# Shaping a nanobody against a RING-type domain

The target was a RING-type domain-containing protein from Eumetazoa, possibly a single domain of a longer chain.

Target sequence: MHIDMLMERRIKLEALNNHIICTICQGYLIDATTVTECLHTFCKSCLVKHLEENNTCPTCQQVIHQSHPLNYISFDRTMQDIVYKLVPELQDSEFLEQTTVVGYFPTP

Starting nanobody (VHH) sequence: EVQLVESGGGLVQAGGSLRLSCAASGSIFSLSINRWYRQAPGKQRELVASIFITGNTEYVDSVKGRFTISRDNAENTLYLQMNSLKPEDTAVYYCWDFNPIRGSDDYWGQGTQVTVSS

Here is the predicted structure of the unmutated complex.
């Protein structure tokens, strides 16, 4: 057995991306939010936006709730922690936006 | 504040081509989903094409093989190349921007008219 087979196994990003990417935007999960019935996870902003015009899960098409779908989604701390551990740069991008931008908070 | 300005629309004969542009200010397209929508007279607005954060693209079946969505992230400009145009492509075309980091608000341009004569 060759020693360099033990040095480093590079995790194939494609396989991990299936679990840490929002299928709505195809970016890494931001404020990971899970539909409580079917356990599919999306960015909070993406899921909330989808639910303005729909009441279904974007992945499985199951109805989340006929009239109050926002009551049946929740922040997934565990999933968000996994994303930050795998892609720590994601936290830095959000920090940089806070330090450089007046226009991110529109005035009334 | 995100502002989107479409250009490149006009009158063209069937079988012709047009290239639409959408210039953005106040957005970062490398962190956004961008789309083209269209609305024909008396009809509901419909999705035409999407480009995702990864750069992957999707199209409604009626335009596949004829239309190409693309963008230049450095210039914050979205494009729609429209080939083999048909009279049924006549509509006002709208640029759309959505950035998941900024929250759930989306932004629309004011639209550019495309008219395809037979």
């Amino acid at each position: 057995m060759h020693i360099d087979m033990l040095m480093e196994r590079r995790i194939k990003l494609e396989a991990l991306n299936n679990h840490i990417i929002c299928t709505i935007c195809q970016g890494y999960l931001i404020d990971a939010t899970t539909v409580t019935e079917c356990l599919h996870t999306f960015c909070k902003s993406c899921l909330v936006k989808h639910l303005e015009e729909n009441n279904t899960c974007p992945t499985c098409q199951q109805v989340i709730h006929q009239s109050h779908p926002l009551n049946y989604i929740s922040f997934d701390r565990t999933m968000q922690d996994i994303v930050y551990k795998l892609v720590p740069e994601l936290q830095d991008s959000e920090f940089l936006e806070q330090t450089t931008v007046v226009g991110y908070f529109p005035t009334p | 504040e995100v502002q989107l300005v479409e250009s490149g629309g006009g009158l063209v004969q069937a079988g012709g081509s047009l290239r639409l542009s959408c210039a953005a200010s106040g957005s970062i397209f490398s962190l956004s989903i961008n789309r083209w929508y269209r609305q024909a007279p008396g009809k509901q607005r419909e999705l035409v094409a999407s480009i995702f954060i990864t750069g992957n693209t999707e199209y409604v079946d009626s335009v596949k093989g004829r239309f190409t969505i693309s963008r230049d992230n450095a210039e914050n400009t979205l494009y729609l190349q429209m080939n083999s145009l048909k009279p049924e492509d006549t509509a006002v075309y709208y640029c759309w921007d959505f950035n998941p980091i900024r929250g759930s608000d989306d932004y629309w341009g004011q639209g550019t008219q495309v008219t395809v004569s037979s």

The site on the target took in a loop from I24 to I30, the strand residue C43, a helix running through S45, C46, V48, K49 and E52, and the more distant L90, L96 and T99. Both chains are numbered sequentially, without an antibody numbering scheme.

All structures and binding effects here were inferred by computation, not observed. At each step, replacements were made in the nanobody's parent sequence, the best design so far, and judged against it.

## CDR1 and CDR2 at the target's cysteine loop

The I33D variant was predicted to bind far less strongly than the parent sequence. In CDR1, I33 had rested against target I24 and C25, whereas the aspartate variant could not be placed reliably. A charged carboxylate presumably suited this nonpolar patch poorly, and isoleucine stayed.

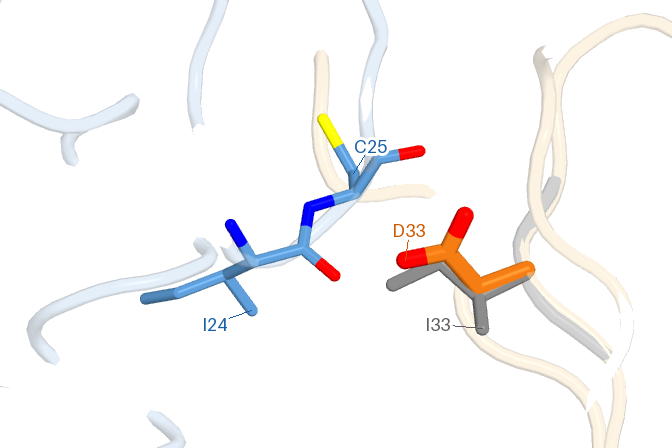
I33D, overlaid on the earlier pose beside target I24 and C25, with the old side chain gray, the new one orange and target residues blue. Only one of the repeated predictions is pictured each time, with dashes for its possible hydrogen bonds; only those that persist from model to model count as bonds in the text.

With I53W, the predicted interaction was greatly weakened. In CDR2, I53 had lain against target C25 and G27 and formed a backbone-to-backbone hydrogen bond with C25. Tryptophan kept only the G27 contact, suggesting that its bulk held the backbones apart. Binder I28 newly met target E97, but the variant was dropped.

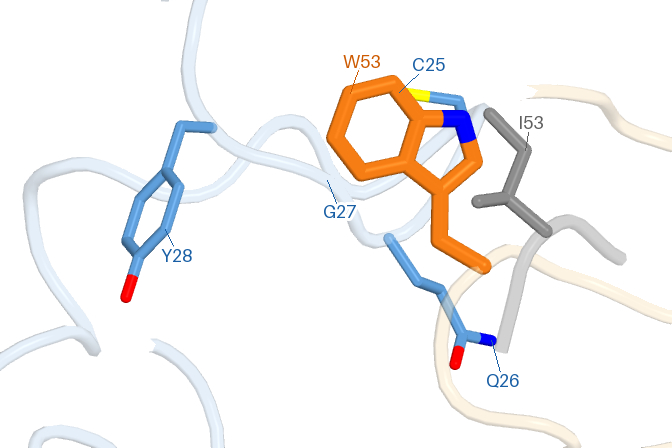
I53W beside target C25, Q26, G27 and Y28.

## CDR3 between the target's loop and helix

Introducing L31Q and S104T improved predicted binding. Position 31 in CDR1 traded a glancing contact with target E97 for one with L96. In CDR3, S104 had only brushed the target helix, while threonine settled against its S45 and V48, although binder P100 lost contact with target C43. Threonine's extra methyl group may have helped, but neither replacement was tested alone. Both entered the parent sequence.

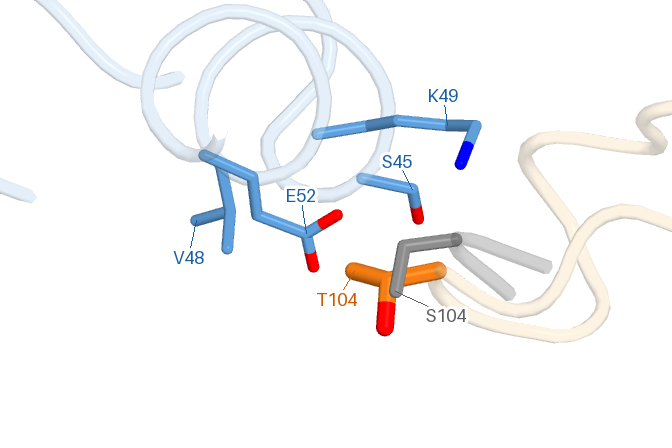
S104T beside target S45, V48, K49 and E52.

The binder bearing P100R was predicted to hold the target better than its parent did. Proline had contacted target C25 and C46, with a backbone hydrogen bond to S45. Arginine gave up C46 but kept the rest, reached G27, I30 and C43, and hydrogen-bonded to the backbone of Y28. Its long chain and polar tip apparently let it combine packing with hydrogen bonding, and it was carried forward.

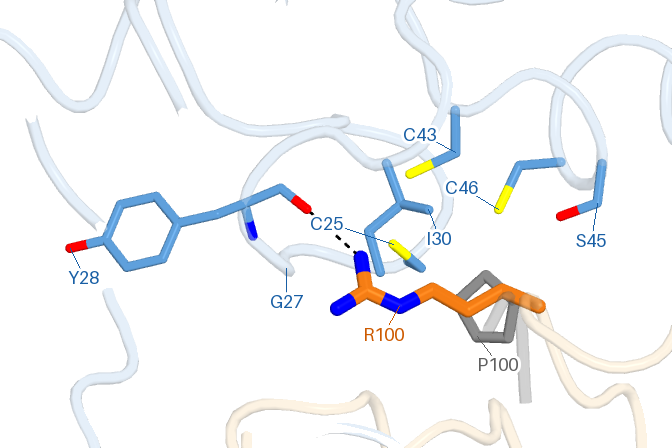
P100R among target C25, G27, Y28, I30, C43, S45 and C46.

The F52W and R100L pair seemed to hurt predicted binding badly, leaving no dependable model of the complex. Tryptophan enlarged a CDR2 ring that had rested on target C25 and Q26, and leucine lacked arginine's means of bonding to the target's Y28 backbone. Either could have been responsible, and neither was kept.

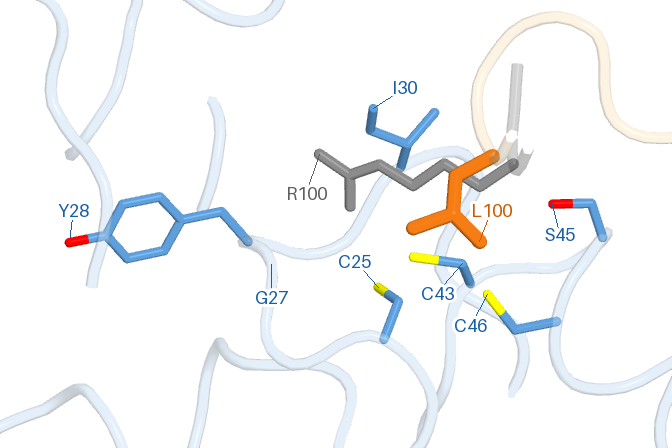
R100L, overlaid on the earlier pose near target C25, Y28, I30 and C43.

The variant with Q31V and R100Y was expected to bind far less strongly, and its position on the target was uncertain. In the parent, Q31 now lay against target L96. Valine shortened that side chain, while tyrosine put a rigid ring where flexible arginine had fitted. Their effects could not be separated, and the parent stood.

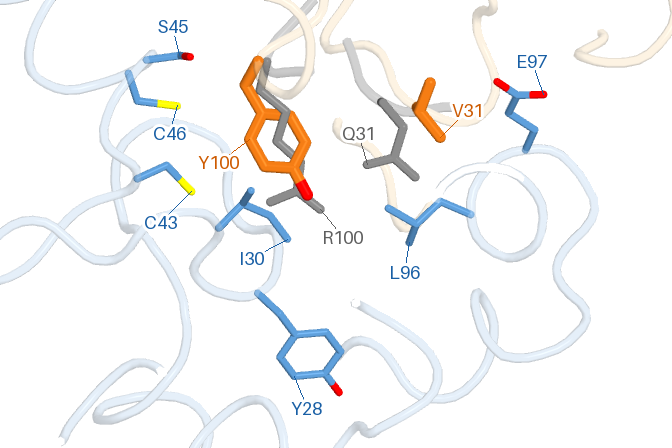
R100Y and Q31V with target Y28, I30, C43, L96 and E97.

With F98Y and G103T, the computed interaction was much weakened. In CDR3, F98 had leaned on target S45, C46 and K49. Tyrosine stayed against C46 and K49 and added hydrogen bonds to S45 and the helix backbone. However, T103 lost glycine's faint contact with target S45, and binder T104 left target V48. The loop may have needed glycine's flexibility, though this was not isolated. Both replacements were discarded.

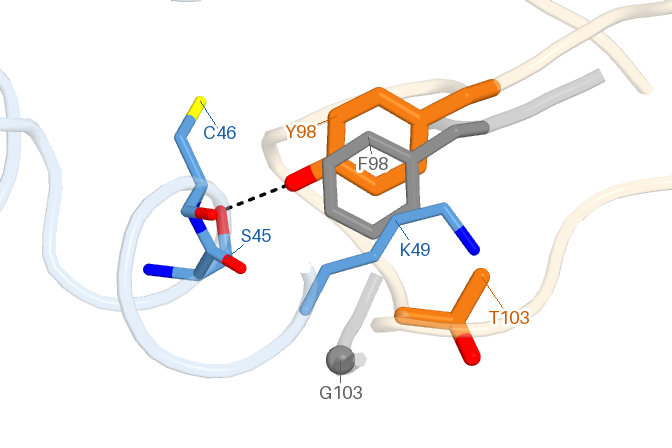
F98Y and G103T beside target S45, C46 and K49.

Combining I53P and R100M brought a steep decline in predicted binding, with no credible placement on the target. Proline has no backbone NH and restricts the chain, so it may have disrupted the pairing with target C25. Methionine offered length without arginine's hydrogen-bond donors. Neither was retained.

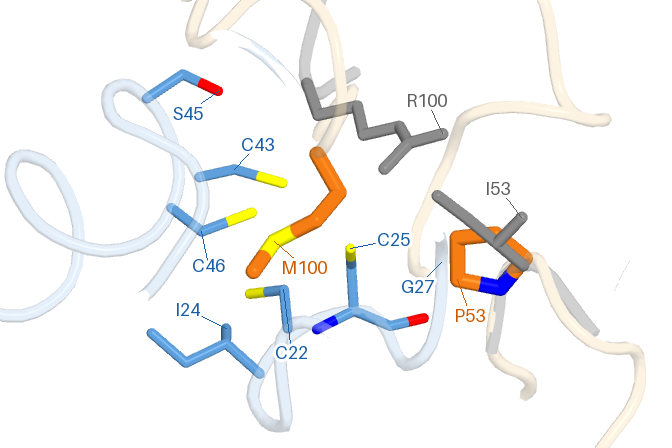
R100M and I53P, overlaid on the earlier pose near target I24, C25, G27 and C43.

## The rim and the contacts around target Q26

The binder bearing I28N was expected to hold about as well as its parent. In CDR1, I28 had touched target E97, whereas asparagine found no lasting partner. That contact evidently contributed little, and the parent sequence was unchanged.

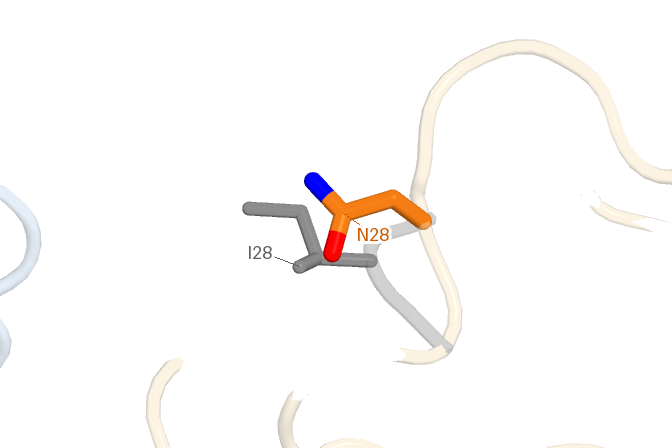
I28N, with the old binder overlaid on the new pose and no target residue near enough to draw.

The N56H replacement seemed to hurt predicted binding. In CDR2, N56 had hydrogen-bonded to target Q26, while histidine merely rested against it, and nearby binder T54 lost both its bond and its packing there. The ring probably disturbed an arrangement that suited a small amide, so asparagine stayed.

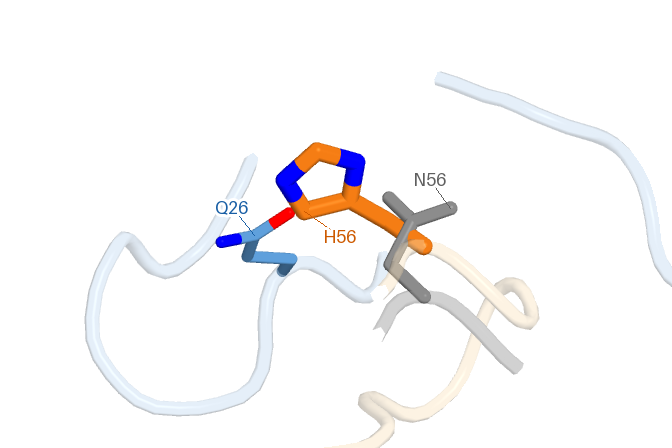
N56H beside target Q26.

The variant with R100T and R102P was predicted to bind far less strongly, and no reliable complex emerged. Threonine was presumably too short to reach the target's Y28 backbone. Proline removed the salt bridge from binder R102 to target E97 and constrained CDR3. The loss could not be assigned to either, and both arginines remained.

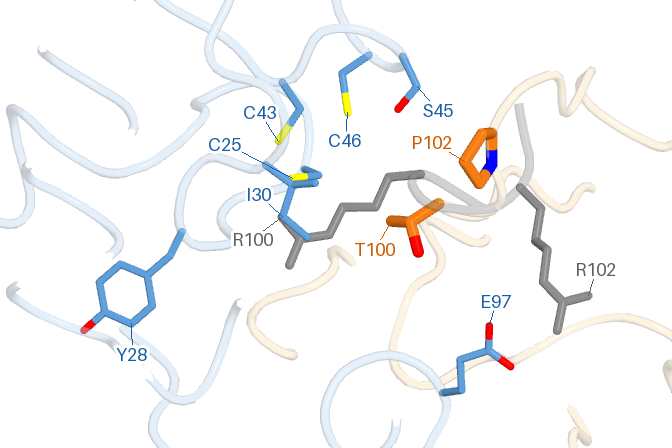
R100T and R102P, overlaid on the earlier pose near target Y28, I30, C43 and E97.

With F52V and T54L, the predicted interaction was roughly preserved. Valine still met target C25 and Q26, so an aromatic ring appeared dispensable. Leucine exchanged threonine's hydrogen bond to Q26 for packing that extended to G27. Elsewhere, binder I101 reached target E94 and binder T104 hydrogen-bonded to target E52. Gains and losses may have cancelled, and the parent was kept.

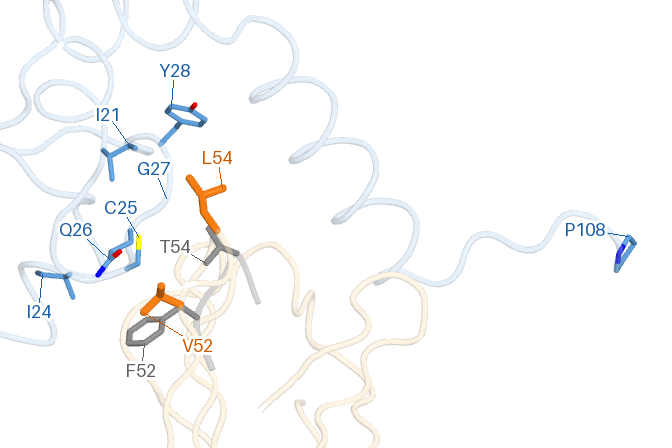
T54L and F52V beside target I24, C25, Q26 and G27.

## The target's helix face and loop together

Introducing N56H with F98Y lowered predicted binding. Histidine again lost the hydrogen bond to target Q26, and tyrosine again bonded to target S45 and the backbone of S45 and C46. Binder W96 and T104 also gained contact with target K49. Since N56H alone had also been a setback, these additions apparently failed to compensate for it. The pair was set aside.

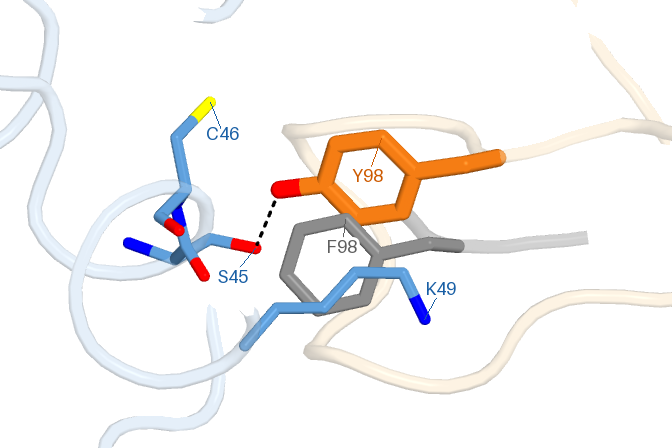
F98Y beside target S45, C46 and K49.

The binder bearing I33A and I53L was predicted to hold less well than its parent. Alanine no longer reached target I24 and C25, whereas leucine preserved the backbone bond to C25 and lay against C25 and G27. The contacts pointed to lost packing at position 33, although the pairing left this unproven. Both isoleucines stayed.

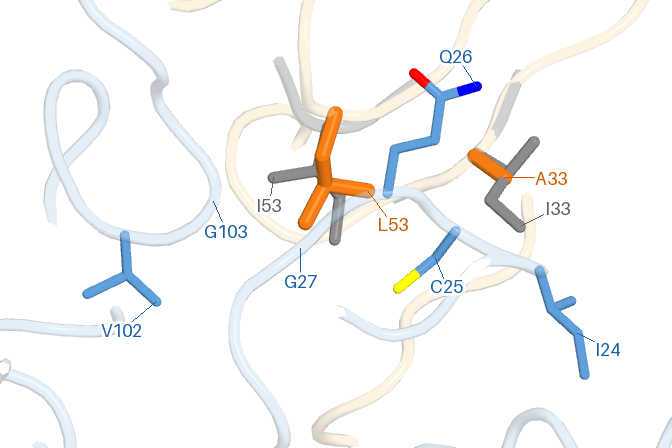
I53L and I33A beside target I24, C25, Q26 and G27.

The R100T and D106I pair seemed to do great harm to predicted binding, and the model could not place the binder with confidence. Besides giving up arginine's reach, it removed the salt bridge from D106 in CDR3 to target K49, which isoleucine cannot form. The individual costs were unknown, and neither replacement was adopted.

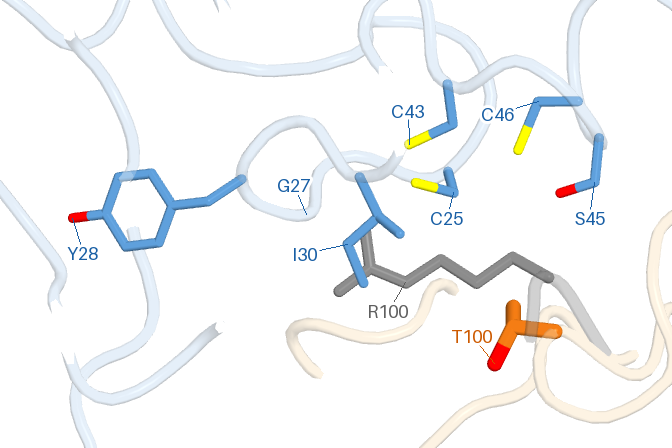
R100T, overlaid on the earlier pose near target C25, Y28, I30 and C43.

The variant with I28F and T54N was predicted to bind more strongly. Phenylalanine left target E97 and only grazed L96 and T99, while asparagine, like threonine, touched and hydrogen-bonded to target Q26. These contacts did not readily explain the gain, and neither replacement could take sole credit. Both were kept.

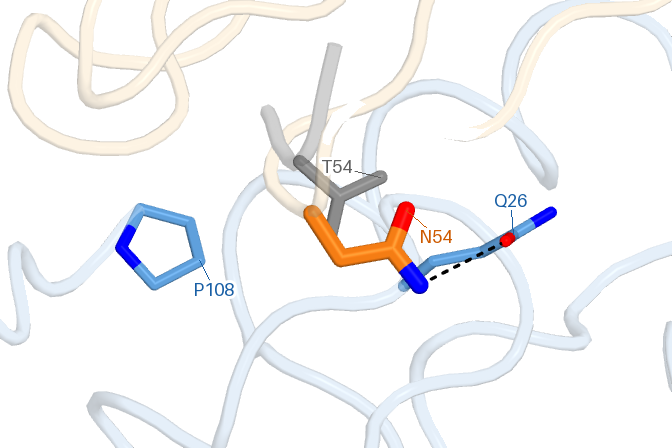
T54N beside target Q26 and P108.

## The assembled interface

The best design carried I28F, L31Q, T54N, P100R and S104T. It had a confidently modelled interface and was predicted to bind far better than the starting nanobody.

Final sequence: EVQLVESGGGLVQAGGSLRLSCAASGSFFSQSINRWYRQAPGKQRELVASIFINGNTEYVDSVKGRFTISRDNAENTLYLQMNSLKPEDTAVYYCWDFNRIRGTDDYWGQGTQVTVSS

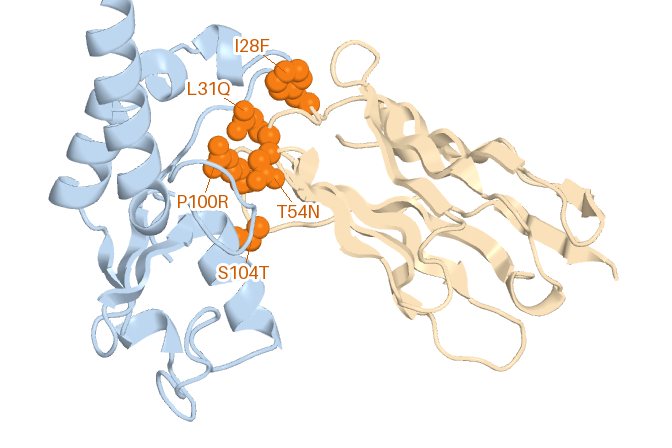
The final complex, with the target pale blue, the binder pale orange and side chains that differ from the start as orange spheres.

The predictions favored a binder that gripped both the target's cysteine loop and its neighboring helix. At the loop, they favored nonpolar bulk at binder position 33 against target I24 and C25, and an aliphatic residue at 53 that preserved the backbone bond to C25. Position 52 accepted phenylalanine or, alongside T54L, valine. Small polar side chains at 54 and 56 suited target Q26, although the bond from 54 appeared negotiable.

Arginine at binder position 100 was the best-supported gain, lying against target C25, I30 and C43 and bonding to the Y28 backbone. Every variant that replaced it fared far worse in prediction, though each carried another replacement. Along the target helix, the favored design used binder F98 and T104 for packing and D106 to pair with target K49, while binder Q31 and I101 rested on target L96.

The predictions argued against aspartate at binder position 33, tryptophan at 53 and histidine at 56. Less directly, they discouraged shrinking 33, placing proline at 53 or 102, and replacing G103. Extra hydrogen bonds, such as those from tyrosine at 98, were no guarantee of better predicted binding.